The target was a MerR family transcriptional regulator from Enterobacterales, possibly a single domain of it.

Target sequence: MEMKIKDISTKTGVSARMIRYYEEQGLLKPNRTTSGYRSFSSCDLNIIRNIQSLQEAGLTLDSIRILMPCIINEHVTFSPCPKIISTLKEHKAKIQADLQKNSHALFLLEKYLSETEKSPDESQIREPFRINNH

Starting minibinder: GPVPPDAAGASPEDEMRFAMMDEILEMQDAPQEMHEKLEKMLKAAKGDSKKEKKLKKMMKKLEKMYKDLDEMYKALM

Here is the predicted structure of the unmutated complex.
Amino acid sequence: MEMKIKDISTKTGVSARMIRYYEEQGLLKPNRTTSGYRSFSSCDLNIIRNIQSLQEAGLTLDSIRILMPCIINEHVTFSPCPKIISTLKEHKAKIQADLQKNSHALFLLEKYLSETEKSPDESQIREPFRINNH
Amino acid sequence: GPVPPDAAGASPEDEMRFAMMDEILEMQDAPQEMHEKLEKMLKAAKGDSKKEKKLKKMMKKLEKMYKDLDEMYKALM
Repeated sequence: MEMKIKDISTKTGVSARMIRYYEEQGLLKPNRTTSGYRSFSSCDLNIIRNIQSLQEAGLTLDSIRILMPCIINEHVTFSPCPKIISTLKEHKAKIQADLQKNSHALFLLEKYLSETEKSPDESQIREPFRINNH
Repeated sequence: GPVPPDAAGASPEDEMRFAMMDEILEMQDAPQEMHEKLEKMLKAAKGDSKKEKKLKKMMKKLEKMYKDLDEMYKALM
């Protein structure tokens, strides 16, 4: 199945600019017709969706580039790639650190709200404080 | 290296550049769609050498237009 950039953009939900950026970064290499037009395959669609999933998990495009040989070559190997394991472990550690920071920030916000509620003169003047927006 | 097109905190200059890039991508649709229509007409014109020559000339112009738009896009990237 051959697709134009607009078709594959619609099917993946990834903007055409972002698809062209993936190509420039070497993550995607669409075929060219004999007339020189870009032609995208279902293989390209799978590549784009895999990039999206890894980006949604918080990996950088540089990290995704390291993992590309394991993602693209499904016919070559299905074994876990050591680079995937180490990259995912590093990302897991980053998420754990971010959770720690967020937990501490939430603790401070709860303390501030408790202290503000004990000072009624100040509470009548303040704008509403929203914990859900932190 | 080129700036990611969805980068947070993009400058006004980058936002204008991204808008021009979007416009070029949209402009590239027309020559490709027309080229496909001309290919169908070329098949139907088999045996009429004058018509075939005109259609092929138009198709080459569309190929050049697509290529020129692609070069403009690369210059903005």

All structures and all changes in binding were predicted by computation, and none was checked by experiment.

## Variant 1: Q32K

Gln32, in the binder's first helix, lay against the target's Lys4 and Tyr37. Swapped into the starting design, Q32K was predicted to impair binding. The complex could not be modelled reliably. A positive charge beside Lys4 was probably unwelcome, although the loss of glutamine's own fit may also have mattered.

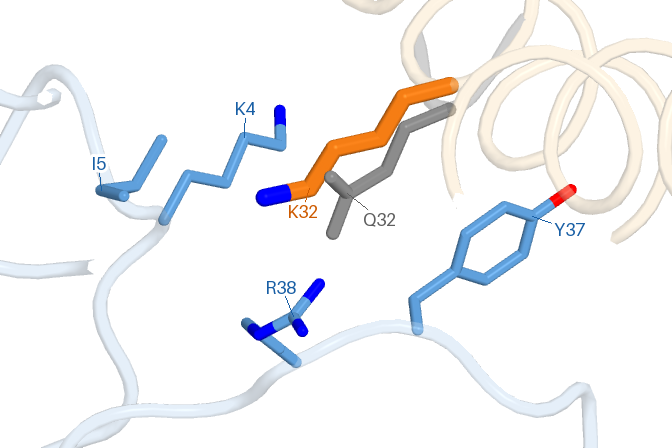
Q32K overlaid on the earlier pose, with the old side chain gray, the new one orange, and target Lys4, Ile5, Tyr37 and Arg38 blue. Throughout, dashed lines are the polar contacts of just the one model drawn; the description keeps to bonds found in a majority of the models.

## Variant 2: F18L

The binder's Phe18, also in the first helix, packed against target Arg17 and hydrogen-bonded to it through the backbone. F18L was predicted to weaken binding. Its placement was uncertain, but leucine may have lacked the broad, flat face that suits an arginine.

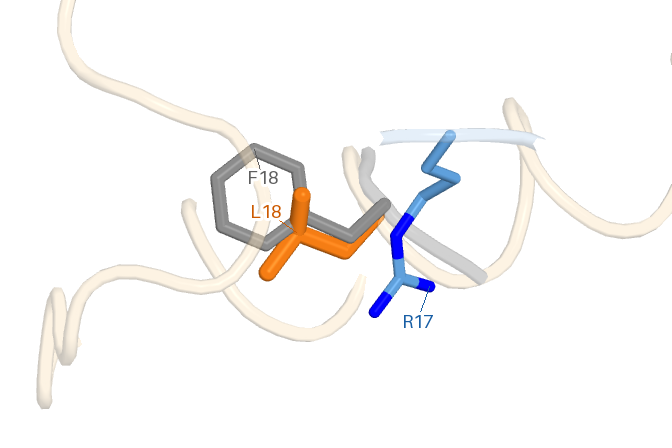
F18L beside target Arg17.

## Variant 3: D22N, P31L, Y73R

In the binder, Asp22 formed a salt bridge with target Arg17, Pro31 grazed Tyr37, and Tyr73 rested on Arg20. Our model suggested that D22N, P31L and Y73R together hindered recognition. No dependable pose emerged. Removing an acid and adding an arginine both seemed ill suited to this positively charged surface.

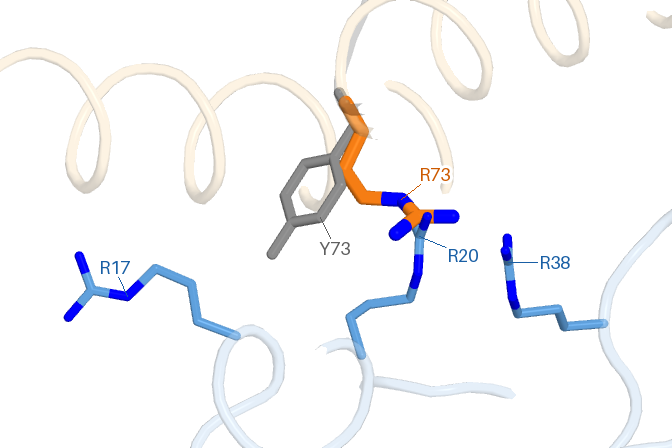
Y73R overlaid on the earlier pose, near target Arg17, Arg20 and Arg38.

## Variant 4: D29A

The binder's Asp29 made only marginal contact with target Lys6. D29A gave a predicted loss of affinity. The binding mode was unresolved, and so light a contact explained little, though the acid may have attracted the lysine from a distance.

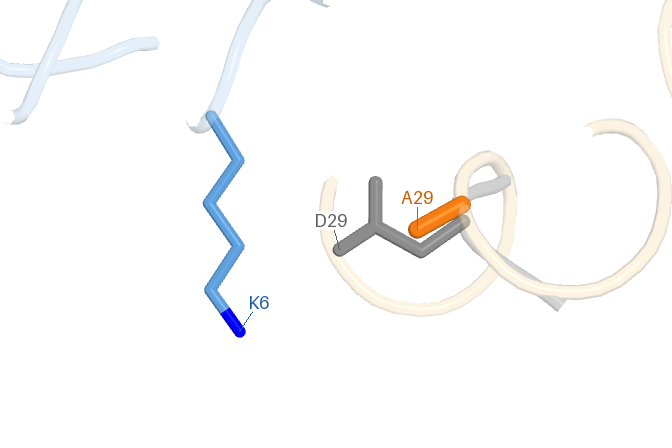
D29A overlaid on the earlier pose, near target Lys6.

## Variant 5: P5A, L25M, Q32S

Pro5, in the binder's N-terminal loop, nestled against target Arg17, Met18 and Tyr21, with a backbone hydrogen bond to Arg17. Leu25 touched Ala16 and Arg17, and Gln32 touched Lys4 and Tyr37. Bearing P5A, L25M and Q32S, the binder was expected to bind less strongly. It could not be placed with confidence. The smaller alanine and serine may have left gaps, and methionine may have fitted less snugly.

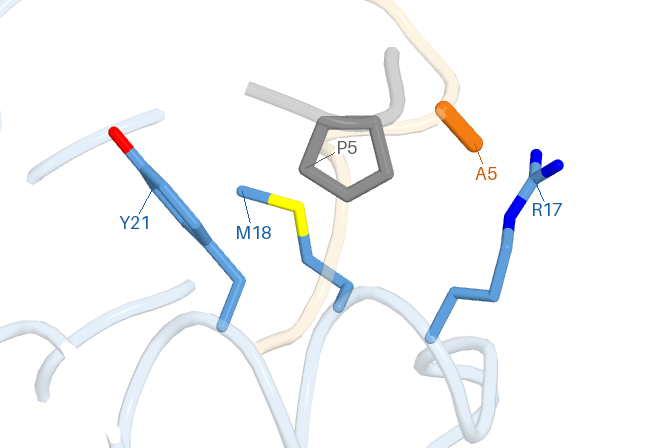
P5A overlaid on the earlier pose, with target Arg17, Met18 and Tyr21.

## Variant 6: D6G, F18H

The binder's loop residue Asp6 brushed target Arg17 and Met18, while Phe18 lay on Arg17. Introduced together, D6G and F18H impaired modelled binding. No reliable complex was obtained. Glycine may have loosened the loop, or the smaller, more polar histidine ring may have covered Arg17 poorly.

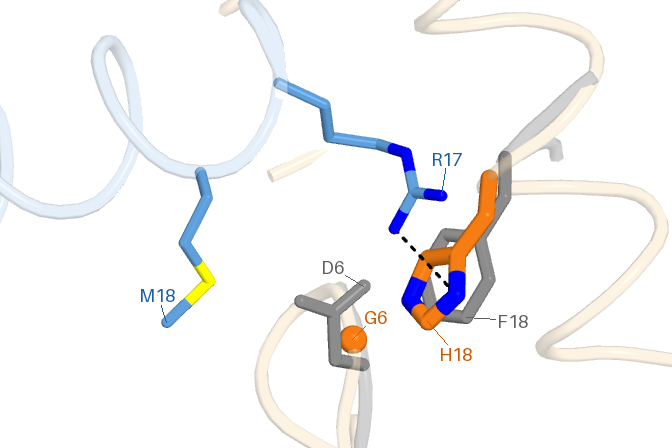
F18H and D6G near target Arg17 and Met18.

## Variant 7: H35W, D70Q, M77N

The binder's His35 leaned on target Tyr37, and its terminal Met77 on Glu24. Asp70, in the second helix, formed salt bridges with Arg20, Arg32 and Arg38. The combination of H35W, D70Q and M77N was predicted to weaken binding. The pose was uncertain. Neutralizing the partner of this arginine cluster was a plausible cause, but it was not tested alone.

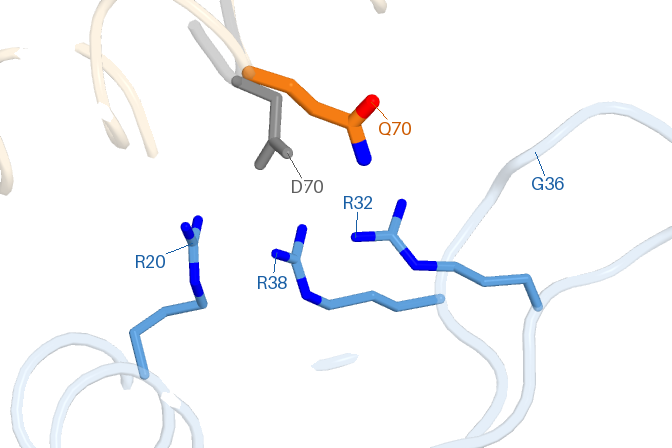
D70Q overlaid on the earlier pose, with target Arg20, Arg32, Gly36 and Arg38.

## Variant 8: E36K, E39F, Y66S

Binder Glu36 paired with target Lys4, and Glu39 just reached Ser35. Tyr66 packed against Tyr37 and hydrogen-bonded to the Arg38 backbone. The model suggested that E36K, E39F and Y66S hindered recognition. It found no convincing arrangement. Lysine would be expected to repel Lys4, and serine was probably too short for either of tyrosine's roles.

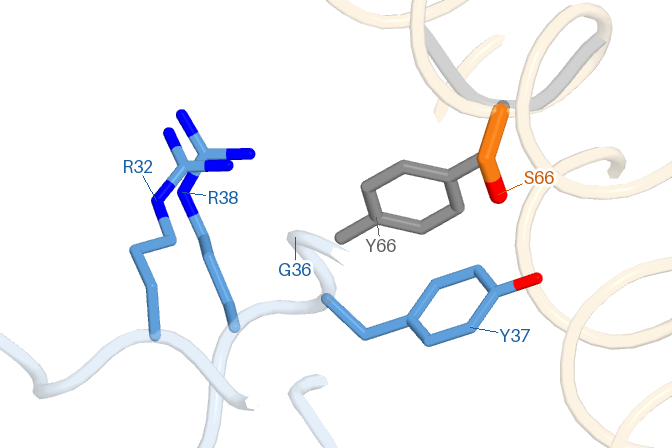
Y66S overlaid on the earlier pose, with target Arg32, Gly36, Tyr37 and Arg38.

## Variant 9: D22S, D70E

Both binder aspartates formed salt bridges, Asp22 with target Arg17 and Asp70 with Arg20, Arg32 and Arg38. D22S with D70E brought a predicted drop in affinity. The complex remained ill defined. Serine gave up a charge, while glutamate kept one but may have been too long for the cluster.

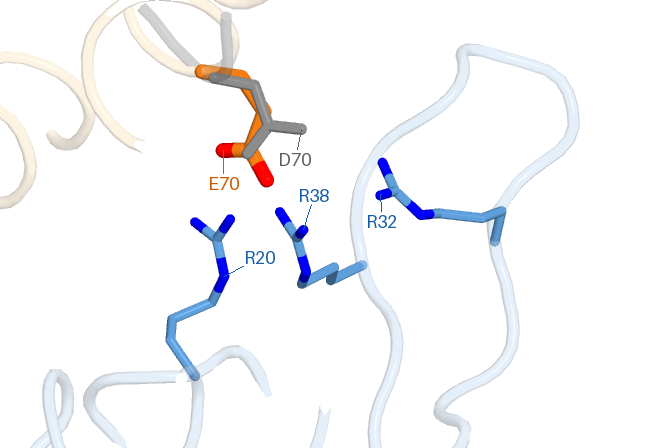
D70E overlaid on the earlier pose, among target Arg20, Arg32 and Arg38.

## Variant 10: D22E, L25K

The binder's Asp22 and Leu25, a helical turn apart, both contacted target Arg17, and Leu25 also covered Ala16. With D22E and L25K, the binder was predicted to hold the target less strongly. No trustworthy pose was found. Lysine put a positive charge in a nonpolar contact beside an arginine, and the longer acid may have misaligned the salt bridge.

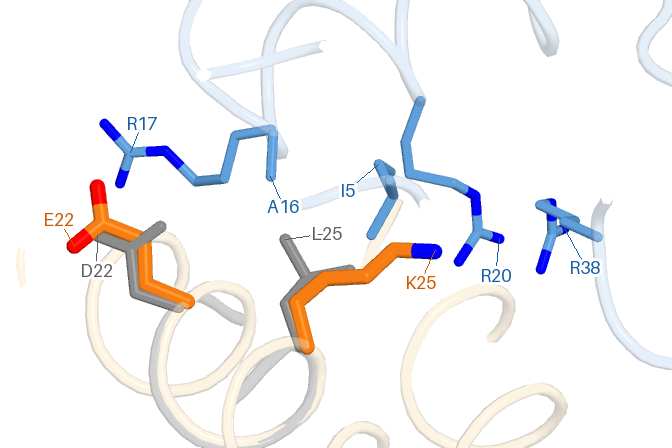
L25K and D22E overlaid on the earlier pose, near target Ala16, Arg17 and Arg20.

## Variant 11: L62I

Leu62, in the binder's second helix, was at the edge of contact with target Tyr37. Swapped into the working design, still the starting sequence, L62I impaired predicted binding. The pose was doubtful, and the contacts offered no explanation. Isoleucine's branching near the backbone may have disturbed the helix.

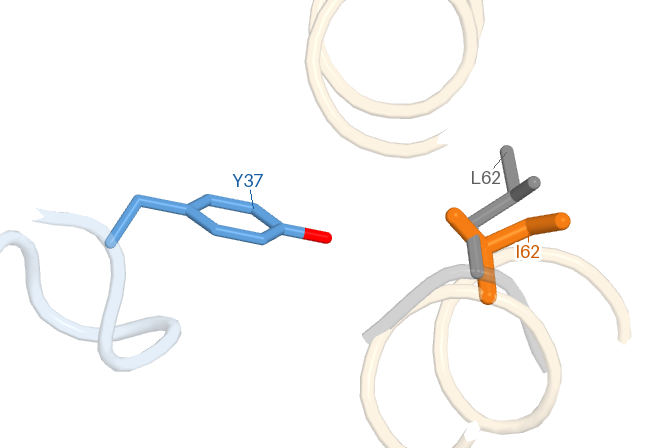
L62I beside target Tyr37.

## Variant 12: V3P, F18W, E63Q

The binder's Val3 skimmed target Tyr21, Phe18 lay on Arg17, and Glu63 touched and hydrogen-bonded to Ser35. Together, V3P, F18W and E63Q were predicted to strengthen binding, and this variant became the working design.

Pro3 made no lasting target contact. Trp18 packed against Arg17 without the earlier backbone hydrogen bond. Gln63 bonded to the Ser35 backbone and packed against Ser35 and Tyr37, while binder His35 gained hydrogen bonds to both. A broader ring on the arginine and a richer polar network may each have helped, but their shares could not be separated.

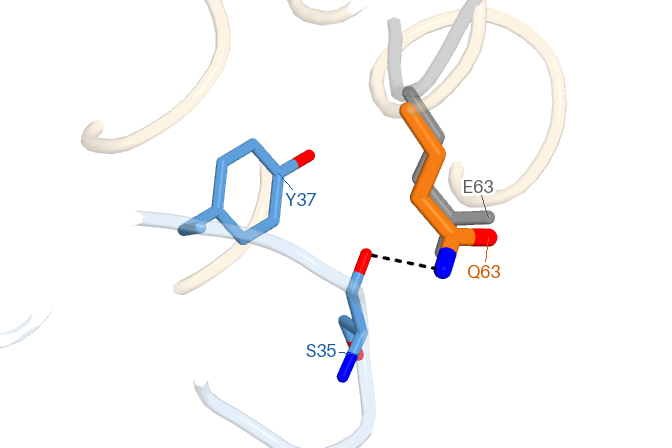
E63Q with target Ser35 and Tyr37.

## Variant 13: D6E, P31I

In the working design, Asp6 had no persistent target contact and Pro31 only grazed target Tyr37. Our model suggested that D6E and P31I enhanced recognition, and both were kept.

Glu6 hydrogen-bonded to target Ser15, and Ile31 packed against Tyr37. Binder Gln63 traded its bond to the Ser35 backbone for one to the side chain and left Tyr37. The acid's extra reach, the added nonpolar surface, or the removal of a helical proline could account for the gain.

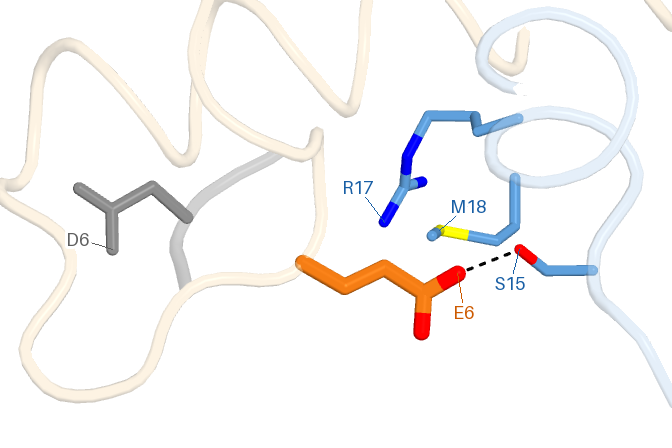
D6E near target Ser15, Arg17 and Met18, with the old binder overlaid on the new pose.

## Variant 14: D29N

The binder's Asp29 now rested against target Lys6. D29N gave a predicted loss of affinity. Asn29 still touched Lys6, but the pose shifted and binder Gln63 regained its bond to the Ser35 backbone. Since alanine had also fared worse, the negative charge probably mattered here even without a salt bridge.

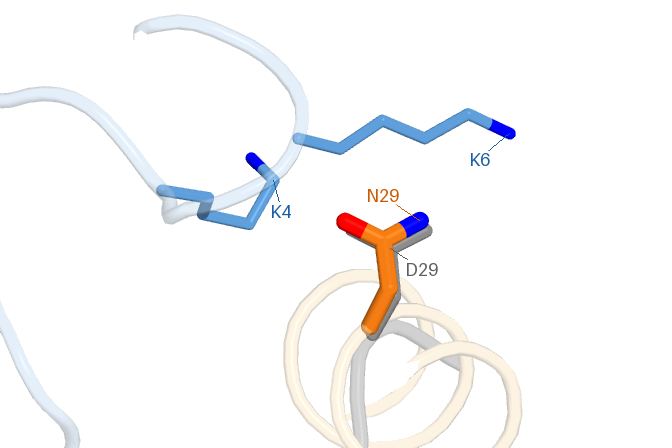
D29N near target Lys4 and Lys6.

## Variant 15: Q28L, E33A, E36P

Binder Gln28 and Glu33 lightly touched target Arg20 and Lys4, respectively, and Glu36 formed a salt bridge with Lys4. Bearing Q28L, E33A and E36P, the binder was predicted to bind far less strongly.

Leu28 and Ala33 stayed peripheral, and Pro36 lost contact with the target. The pose moved, with binder Asp29 pairing with Lys4 and Gln32 bonding to the Arg38 backbone. These contacts apparently could not offset the removal of two acids and the placing of a proline in the helix.

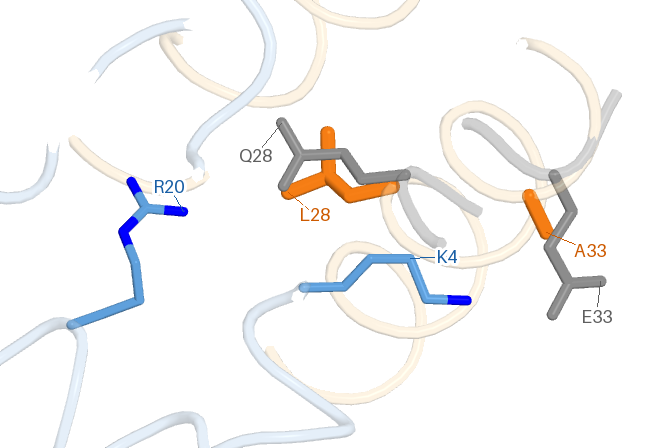
Q28L and E33A near target Arg20 and Lys4.

## Variant 16: W18E, Q32E

The binder's Trp18 covered target Arg17, and Gln32 lay against Lys4 and Tyr37. Swapped into the working design, W18E and Q32E severely impaired predicted binding. No credible pose remained. Although both acids were placed near basic residues, charge apparently could not substitute for the aromatic face, the neutral amide, or both.

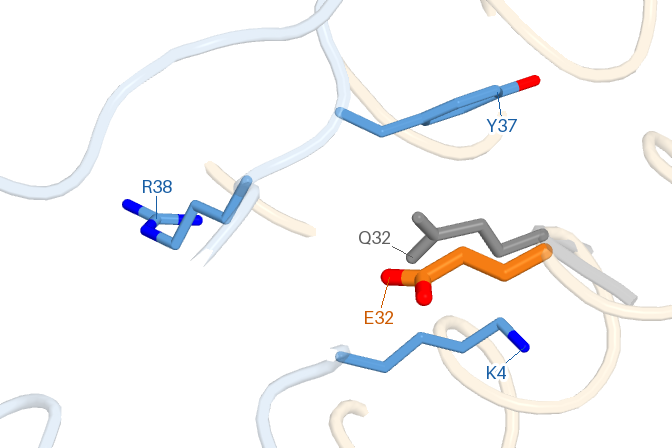
Q32E overlaid on the earlier pose, with target Lys4, Tyr37 and Arg38.

## Variant 17: E23N

Glu23, in the binder's first helix, had no regular contact with the target. E23N was predicted to strengthen binding and joined the working design. Asn23 made no steady contact either, but binder Asp29 and Glu33 now packed against target Lys4, and Gln32 bonded to the Arg38 backbone. The effect was presumably indirect, and the contacts did not reveal its cause.

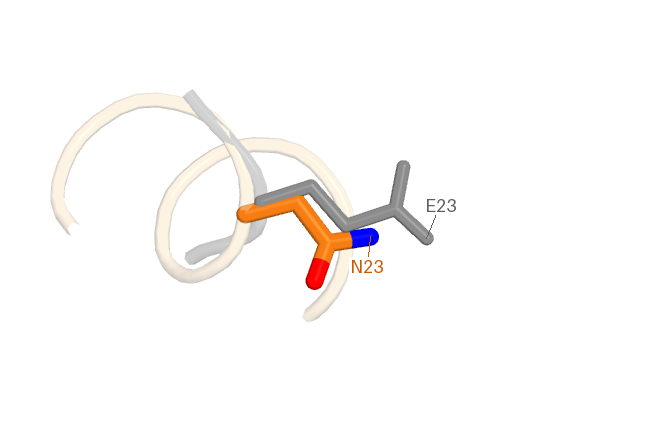
E23N, with no target residue close enough to be drawn.

## Variant 18: P5V, Y66F, D70F

Binder Pro5 sat against target Arg17, Met18 and Tyr21, Tyr66 engaged Tyr37 and the Arg38 backbone, and Asp70 bridged Arg20, Arg32 and Arg38. The model suggested that P5V, Y66F and D70F greatly hindered recognition. The binder had no well-defined position. The phenylalanines removed a hydrogen-bonding hydroxyl and the cluster's counter-charge, and valine may have reshaped the loop.

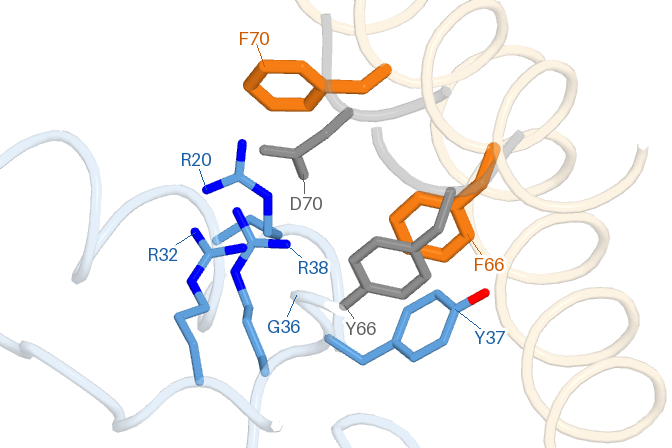
D70F and Y66F with target Arg20, Arg32, Gly36, Tyr37 and Arg38.

## What the predictions favored

The best design was variant 17, carrying V3P, D6E, F18W, E23N, P31I and E63Q. Its interface was modelled with confidence, and its predicted binding was far better than that of the start.

Final sequence: GPPPPEAAGASPEDEMRWAMMDNILEMQDAIQEMHEKLEKMLKAAKGDSKKEKKLKKMMKKLQKMYKDLDEMYKALM

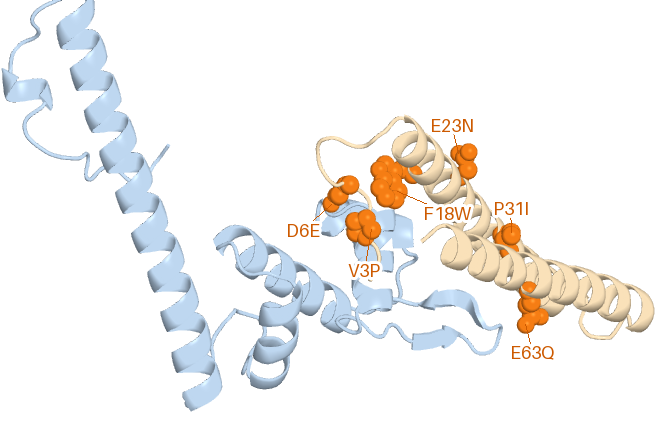
The final complex, with the target pale blue, the binder pale orange and the mutated side chains as orange spheres.

The predictions favored acids facing the target's basic residues: binder Asp22 at Arg17, Asp70 at Arg20, Arg32 and Arg38, Glu36 at Lys4, and Asp29 near Lys4 and Lys6. Only position 29 was tested alone, but no variant that replaced any of these improved, even with glutamate in place of aspartate.

Along the target helix bearing Arg17, they favored a large aromatic at binder position 18, nonpolar packing from Pro5, Met21 and Leu25, and Glu6 reaching the adjacent Ser15. Tyr73 and Met77 covered Arg20. Around target Ser35, Tyr37 and the Arg38 backbone, they favored Ile31 for packing and uncharged hydrogen-bonding side chains at Gln32, His35, Gln63 and Tyr66.

The models argued against new positive charges at the interface, smaller side chains at packing positions, and proline at position 36, although much of this evidence came from combined mutations. Adding acids at the expense of packing residues was also disfavored.